Researcher: A phenylalanine on one helix of the target stands out at this site, among alanines and leucines. The protein is bacterial TsaB, the dimerization subunit of the tRNA threonylcarbamoyltransferase complex.

Target sequence: MFLFINTSENKKLTAALVSDKRAVLDKINLEINQNHSEKLLPAVEKILKRNKIVLKDLAGVGVAAGPGSFTGVRVGVAATNALGFALDIPVVGVKCEKGKNLIREAFGNFEAGKFSRPAMPVYKI

Starting minibinder, 92 residues: MERRFKFDGKEITLDELKEMIQAYVEMVEAEAAGKKATFTFKGRTYKSAEELEKALKKAMLAILETGDPKEIARLLAEFAAHYERIVAALQQ

Modelled complex:
Amino acid sequence: MFLFINTSENKKLTAALVSDKRAVLDKINLEINQNHSEKLLPAVEKILKRNKIVLKDLAGVGVAAGPGSFTGVRVGVAATNALGFALDIPVVGVKCEKGKNLIREAFGNFEAGKFSRPAMPVYKI
Amino acid sequence: MERRFKFDGKEITLDELKEMIQAYVEMVEAEAAGKKATFTFKGRTYKSAEELEKALKKAMLAILETGDPKEIARLLAEFAAHYERIVAALQQ
Repeated sequence: MFLFINTSENKKLTAALVSDKRAVLDKINLEINQNHSEKLLPAVEKILKRNKIVLKDLAGVGVAAGPGSFTGVRVGVAATNALGFALDIPVVGVKCEKGKNLIREAFGNFEAGKFSRPAMPVYKI
Repeated sequence: MERRFKFDGKEITLDELKEMIQAYVEMVEAEAAGKKATFTFKGRTYKSAEELEKALKKAMLAILETGDPKEIARLLAEFAAHYERIVAALQQ
């Protein structure tokens, strides 16, 4: 199981769950008002619970690393790095670009072993 | 009023977990500089950054799985405040 987090937008939060067969199994999109830190981990808990899995079932975590919302990107990266550290699993940061399928790229890098520990925000926005 | 969490067989507060994170960062930095560092907490002495790291990972996971959103947000903020120092020390 691969978890993908996108908090790069000021008014939107996405959590997605990807199978080892590249299928997006579930996705939660929340409308928010720059309160990413309050909303992110409850959304992750919800997506895991409704798929009947726990944090320890995760094999990797991906995150939208920006450019985008300054505070949102930092929250998402911090959460991803904390999960990767605590679970001892790889993390993958992907750059946000117009028209790019971020989930597909993040999972592709995870599968190929192209991951960093830690994920780093993109500072040149 | 502060909630307690298990850490390496002991009960600690979130503020005490903050102290453990700070100590871990200092140990990582010391080891990157070629120095030995230890940390003693509630009668347990951690003789390396790796030893403290194992206990820290277990404690963080327990909080992430069972803590409320406010406690998790505090944990993430504390971890993020130190994370760049950890990365810098490990990349030397």

Modeller: That is the target's Phe85, which faces all three binder helices. Every structure and effect here comes from prediction, and real binding may differ.

Researcher: Is binding enhanced by mutating the binder's Pro69 to Gln and Phe79 to Met?

Modeller: No, it is predicted to diminish. Gln69 still meets the target's Pro42 and hydrogen-bonds to its Glu45, but Met79 loses the ring's contacts with target Asn81, Ala82 and Phe85. That lost packing is a plausible cause, though neither mutation appears alone.

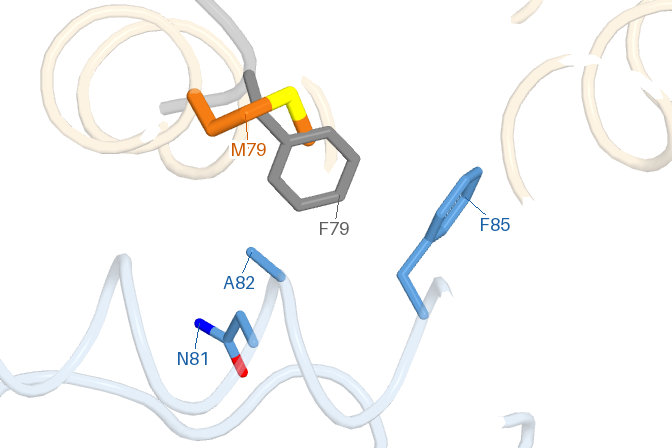
Phe79 to Met near target Asn81, Ala82 and Phe85, with the old side chain gray, the new orange and the target blue. Dashes in these pictures mark polar contacts in a single prediction; the text goes by what most predictions agree on, which may be fewer bonds.

Researcher: Does Glu65 to Ala damage binding?

Modeller: It doesn't; predicted binding is stable. Glu65 rests against the target's Leu55, which alanine hardly reaches, so that contact seems dispensable. The baseline, our best design so far, stays.

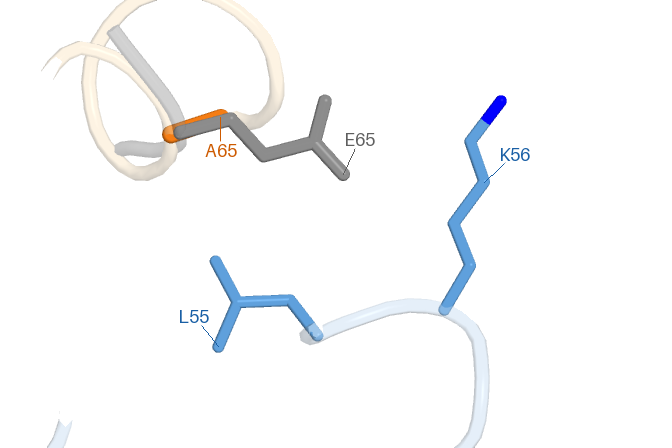
Glu65 to Ala beside target Leu55 and Lys56.

Researcher: Is binding diminished in the Leu76 to Val mutant?

Modeller: No, the prediction is enhanced, making this the new baseline. Leu76 in helix 3 touches the target's Ala79; valine touches its Ala78 too, which binder Ala80 now also reaches. A shorter side chain may let the helix settle closer to these small residues.

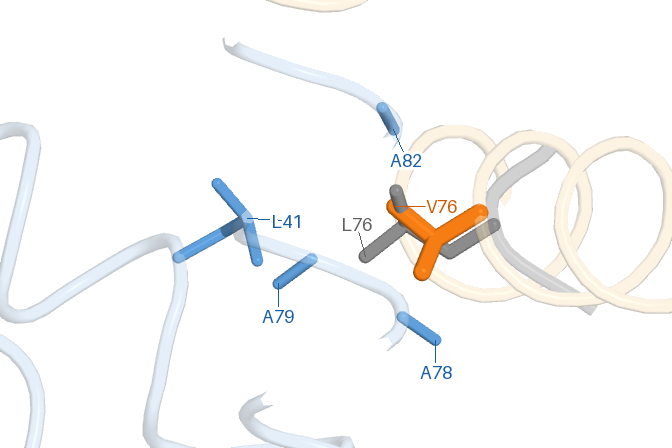
Leu76 to Val with target Leu41, Ala78, Ala79 and Ala82.

Researcher: Would Ile72 to Leu leave binding unaffected?

Modeller: No, binding is expected to drop. Both side chains lie against the target's Leu41, so the contacts don't explain it.

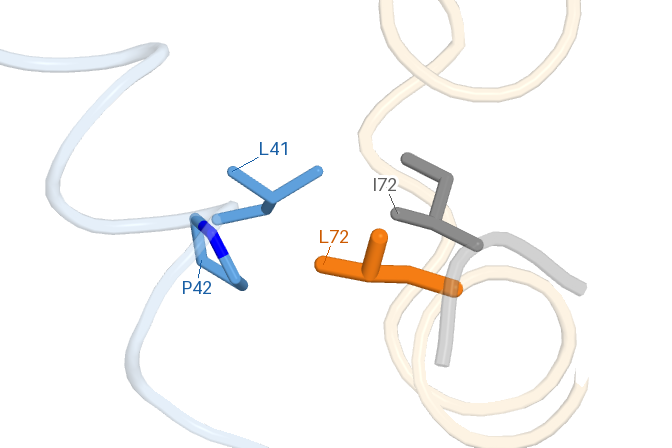
Ile72 to Leu beside target Leu41 and Pro42.

Researcher: How do Glu53 to Val and Pro69 to Tyr together affect recognition?

Modeller: Modelled recognition looks essentially the same. Val53 keeps the contact with target Phe85, while Tyr69 trades the target's Pro42 for its Leu41, Glu45 and Leu55. Helix 2 gains some contacts and loses others, perhaps evening things out. Neither mutation is kept.

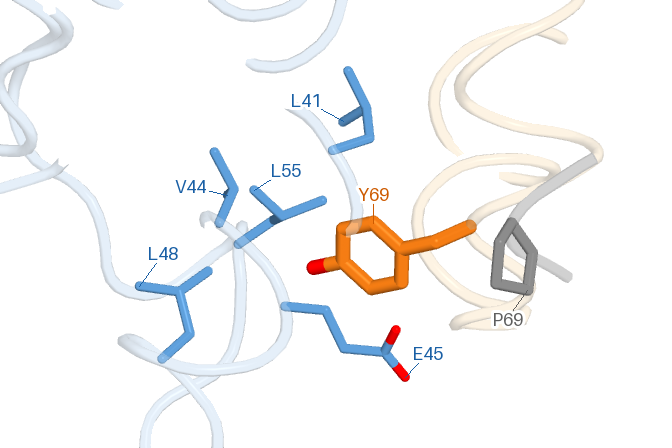
Pro69 to Tyr near target Leu41, Glu45 and Leu55, with the old binder laid onto the new pose.

Researcher: Compared with the baseline, does Tyr83 to Arg improve binding?

Modeller: No, predicted binding declines sharply. Tyr83 in helix 3 lies against the target's Asn81 and Ala119 and hydrogen-bonds to the latter's backbone. With arginine, the binder has no reliable placement. A flexible, charged chain probably cannot replace that rigid ring and hydroxyl.

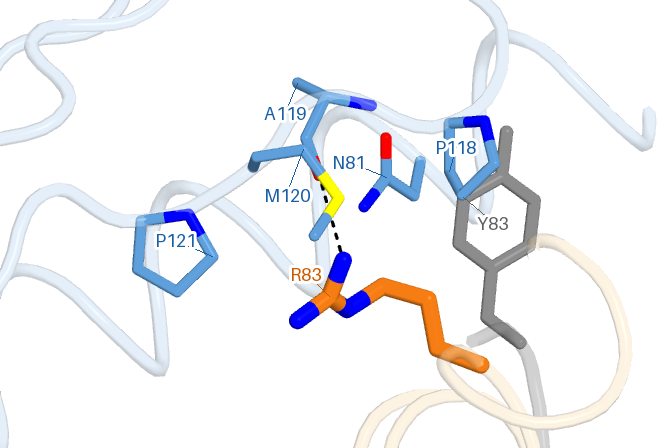
Tyr83 to Arg beside target Asn81 and the loop from Pro118 to Pro121.

Researcher: Is binding enhanced by Ala73 to Leu?

Modeller: No, it is greatly diminished in the prediction. Ala73 only grazes the target's Ser37. Leucine instead meets target Glu45 and Leu55 as the binder shifts, and helix 2 loses contacts with target Ala82 and Ala86. Leucine may be too bulky for the original fit.

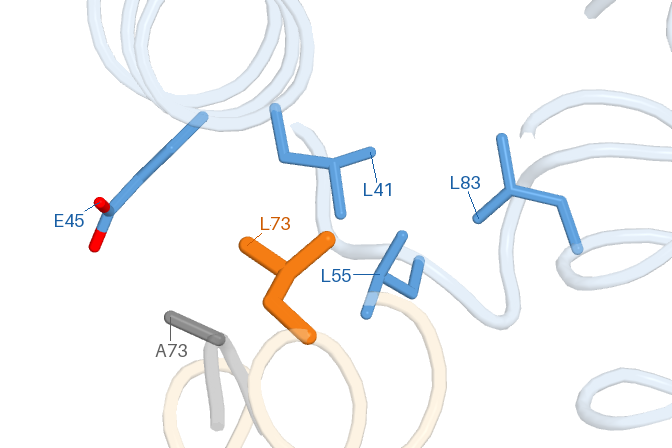
Ala73 to Leu near target Leu41, Glu45, Leu55 and Leu83, with the old binder laid onto the new pose.

Researcher: Does Ala80 to Asp damage binding?

Modeller: It doesn't; computed binding improves, and Asp80 joins the baseline. It keeps alanine's contact with target Ala78 and adds a salt bridge to target Arg74. That charge pairing likely accounts for the gain.

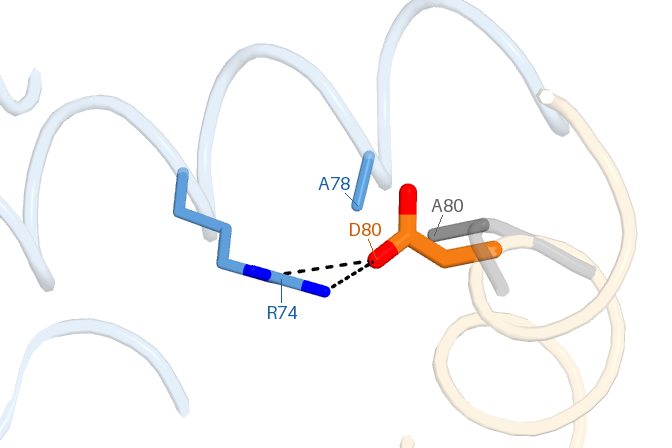
Ala80 to Asp with target Arg74 and Ala78.

Researcher: Is binding diminished with Lys57 to Arg plus Tyr83 to Arg?

Modeller: Yes, it is predicted to fall. Arg57 preserves lysine's salt bridge to target Asp88 and adds a hydrogen bond to the backbone of target Phe85. Arg83, however, touches only the target's Pro121, giving up its Asn81 and the loop hydrogen bond. Binder Asp80 also loses its salt bridge. Arg83 is the likelier culprit, given its effect alone.

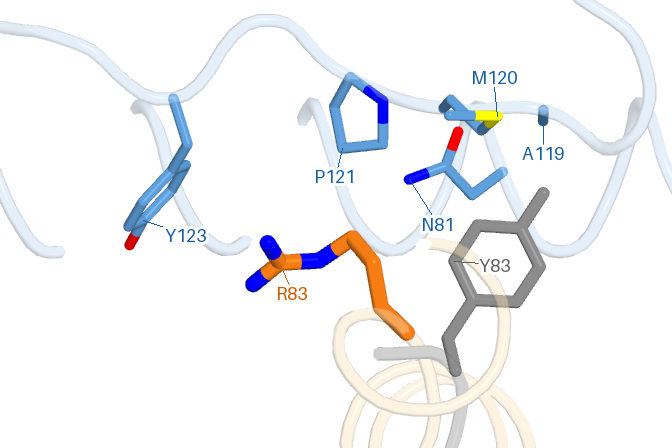
Tyr83 to Arg with target Asn81, Ala119, Met120, Pro121 and Tyr123.

Researcher: Would Leu61 to Ile with Ile72 to Gln leave binding unaffected?

Modeller: No, binding is expected to rise, and both enter the baseline. Position 61 in helix 2 leaves the target's Leu55 and Lys56 for its Ala86, keeping its Leu87. Gln72 meets target Leu41 as isoleucine does, and binder Val87 gains contact with target Pro118. The fit may be better overall, but neither mutation can be credited separately.

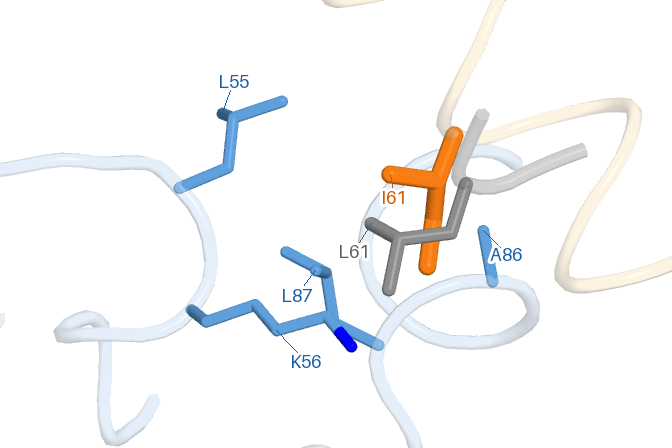
Leu61 to Ile with target Leu55, Lys56, Ala86 and Leu87.

Researcher: What does Leu64 to Asn do to recognition?

Modeller: Predicted recognition suffers badly. Leu64 only brushes the target's Leu41, Leu55, Leu83 and Ala86, yet the mutant finds no dependable binding position. A polar amide may be costly in such greasy surroundings, or the leucine may support the binder's own fold.

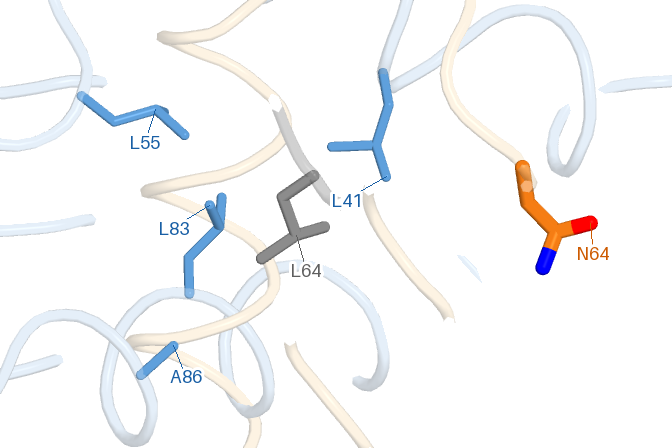
Leu64 to Asn near target Leu41, Leu55, Leu83 and Ala86, with the mutant laid onto the earlier pose.

Researcher: Against the present baseline, does Tyr83 to Arg improve binding?

Modeller: No, modelled binding declines steeply, again with no trustworthy placement. Here the tyrosine hydrogen-bonds to target Asn81 and the backbone of target Pro118 and Ala119. The other gains apparently cannot make up for losing that anchor.

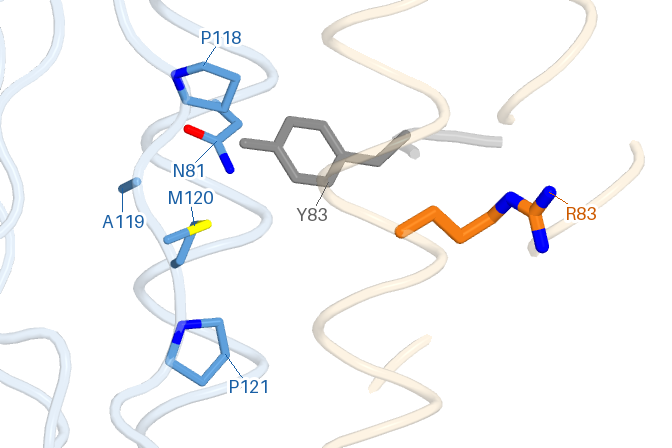
Tyr83 to Arg with target Asn81, Pro118, Ala119, Met120 and Pro121.

Researcher: Is binding enhanced by Lys6 to Glu?

Modeller: No, it is essentially unaltered in the prediction. Neither side chain on this binder strand makes lasting contact with the target, which probably explains why reversing the charge matters little.

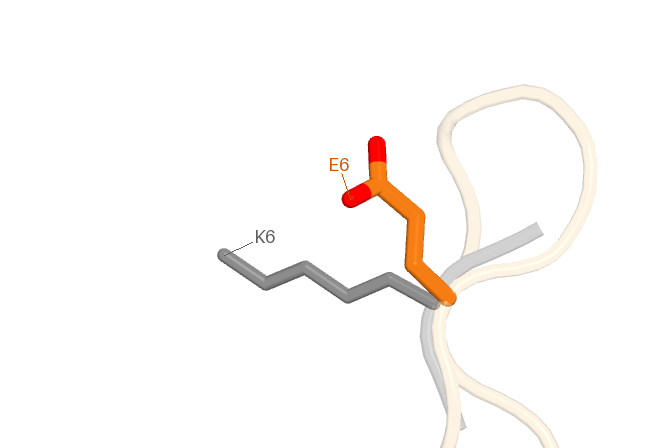
Lys6 to Glu, with no target residue close enough to draw.

Researcher: Does Ala73 to Val damage binding?

Modeller: It doesn't; binding is expected to hold steady. Valine sits against the target's Ser37, as alanine now does, while contacts elsewhere reshuffle. There seems to be room for modest growth here, but without benefit, so alanine stays.

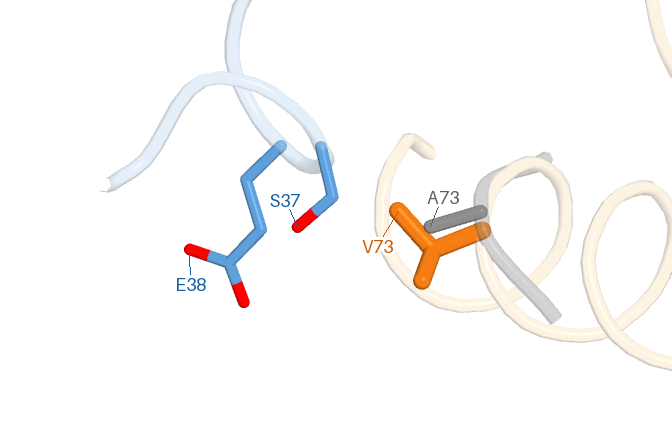
Ala73 to Val beside target Ser37 and Glu38.

Researcher: Is binding diminished in the Tyr24 to Met mutant?

Modeller: Yes, the predicted loss is large. Tyr24 in helix 1 presses against target Phe85, which methionine scarcely touches. The binder shifts, and its Tyr83 loses the hydrogen bond to target Ala119. Contact between the aromatic rings may help hold the whole binder in position.

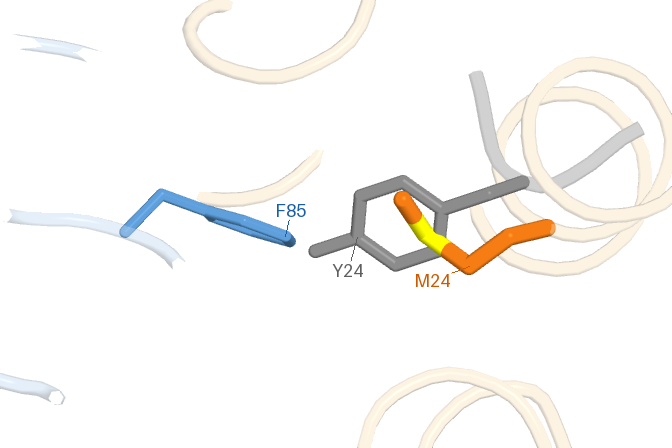
Tyr24 to Met beside target Phe85.

Researcher: Would Ile86 to Met leave binding unaffected?

Modeller: Yes, essentially, by the prediction. Methionine reaches target Phe85, whereas isoleucine has no regular target contact. That ring may already be well enough covered, and the baseline stays.

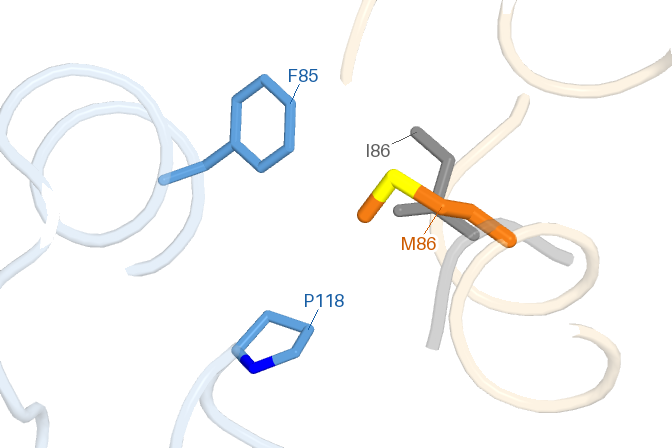
Ile86 to Met with target Phe85 and Pro118.

Researcher: How does Glu84 to Gln affect recognition?

Modeller: Computed recognition is much the same. Glu84 just skims the target's Met120, and glutamine makes no lasting contact, so this charge seems unimportant. The mutation is not kept.

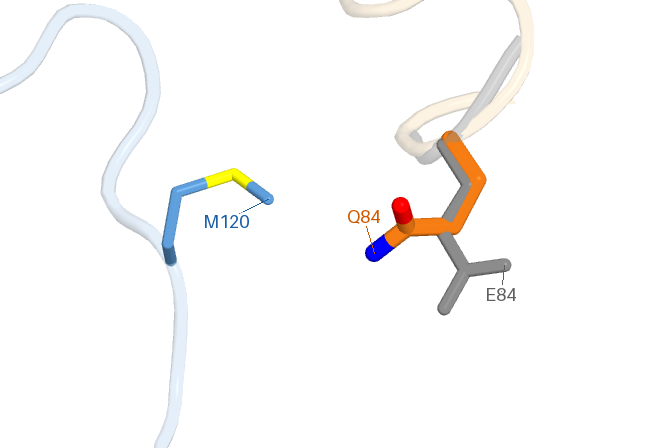
Glu84 to Gln near target Met120.

Researcher: Which design comes out best?

Modeller: The one carrying Leu61 to Ile, Ile72 to Gln, Leu76 to Val and Ala80 to Asp. It is predicted to bind far better than the start, with a confidently modelled interface.

Final sequence: MERRFKFDGKEITLDELKEMIQAYVEMVEAEAAGKKATFTFKGRTYKSAEELEKALKKAMIAILETGDPKEQARLVAEFDAHYERIVAALQQ

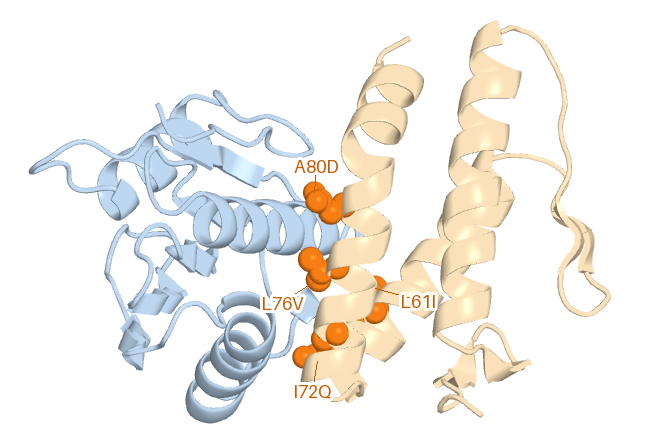
The final complex, with the target pale blue, the binder pale orange and side chains that differ from the start as orange spheres.

Researcher: What does this target want from a binder?

Modeller: The predictions favor enclosing its Phe85 with the binder's aromatic Tyr24 and Phe79, alongside Leu56 and Met60, and anchoring its Asn81 and nearby loop with binder Tyr83. Compact Val76 suits the target's Ala78 and Ala79. Binder Asp80 pairs with target Arg74, and binder Lys57 with target Asp88. Binder Ile61 and Gln72 are favored as a pair, and position 64 appears to need a hydrophobic side chain.

In the binder, they argue against arginine at 83, methionine at 24, asparagine at 64, leucine at 72 or 73, and possibly methionine at 79. Extra contacts alone do not guarantee better predicted binding.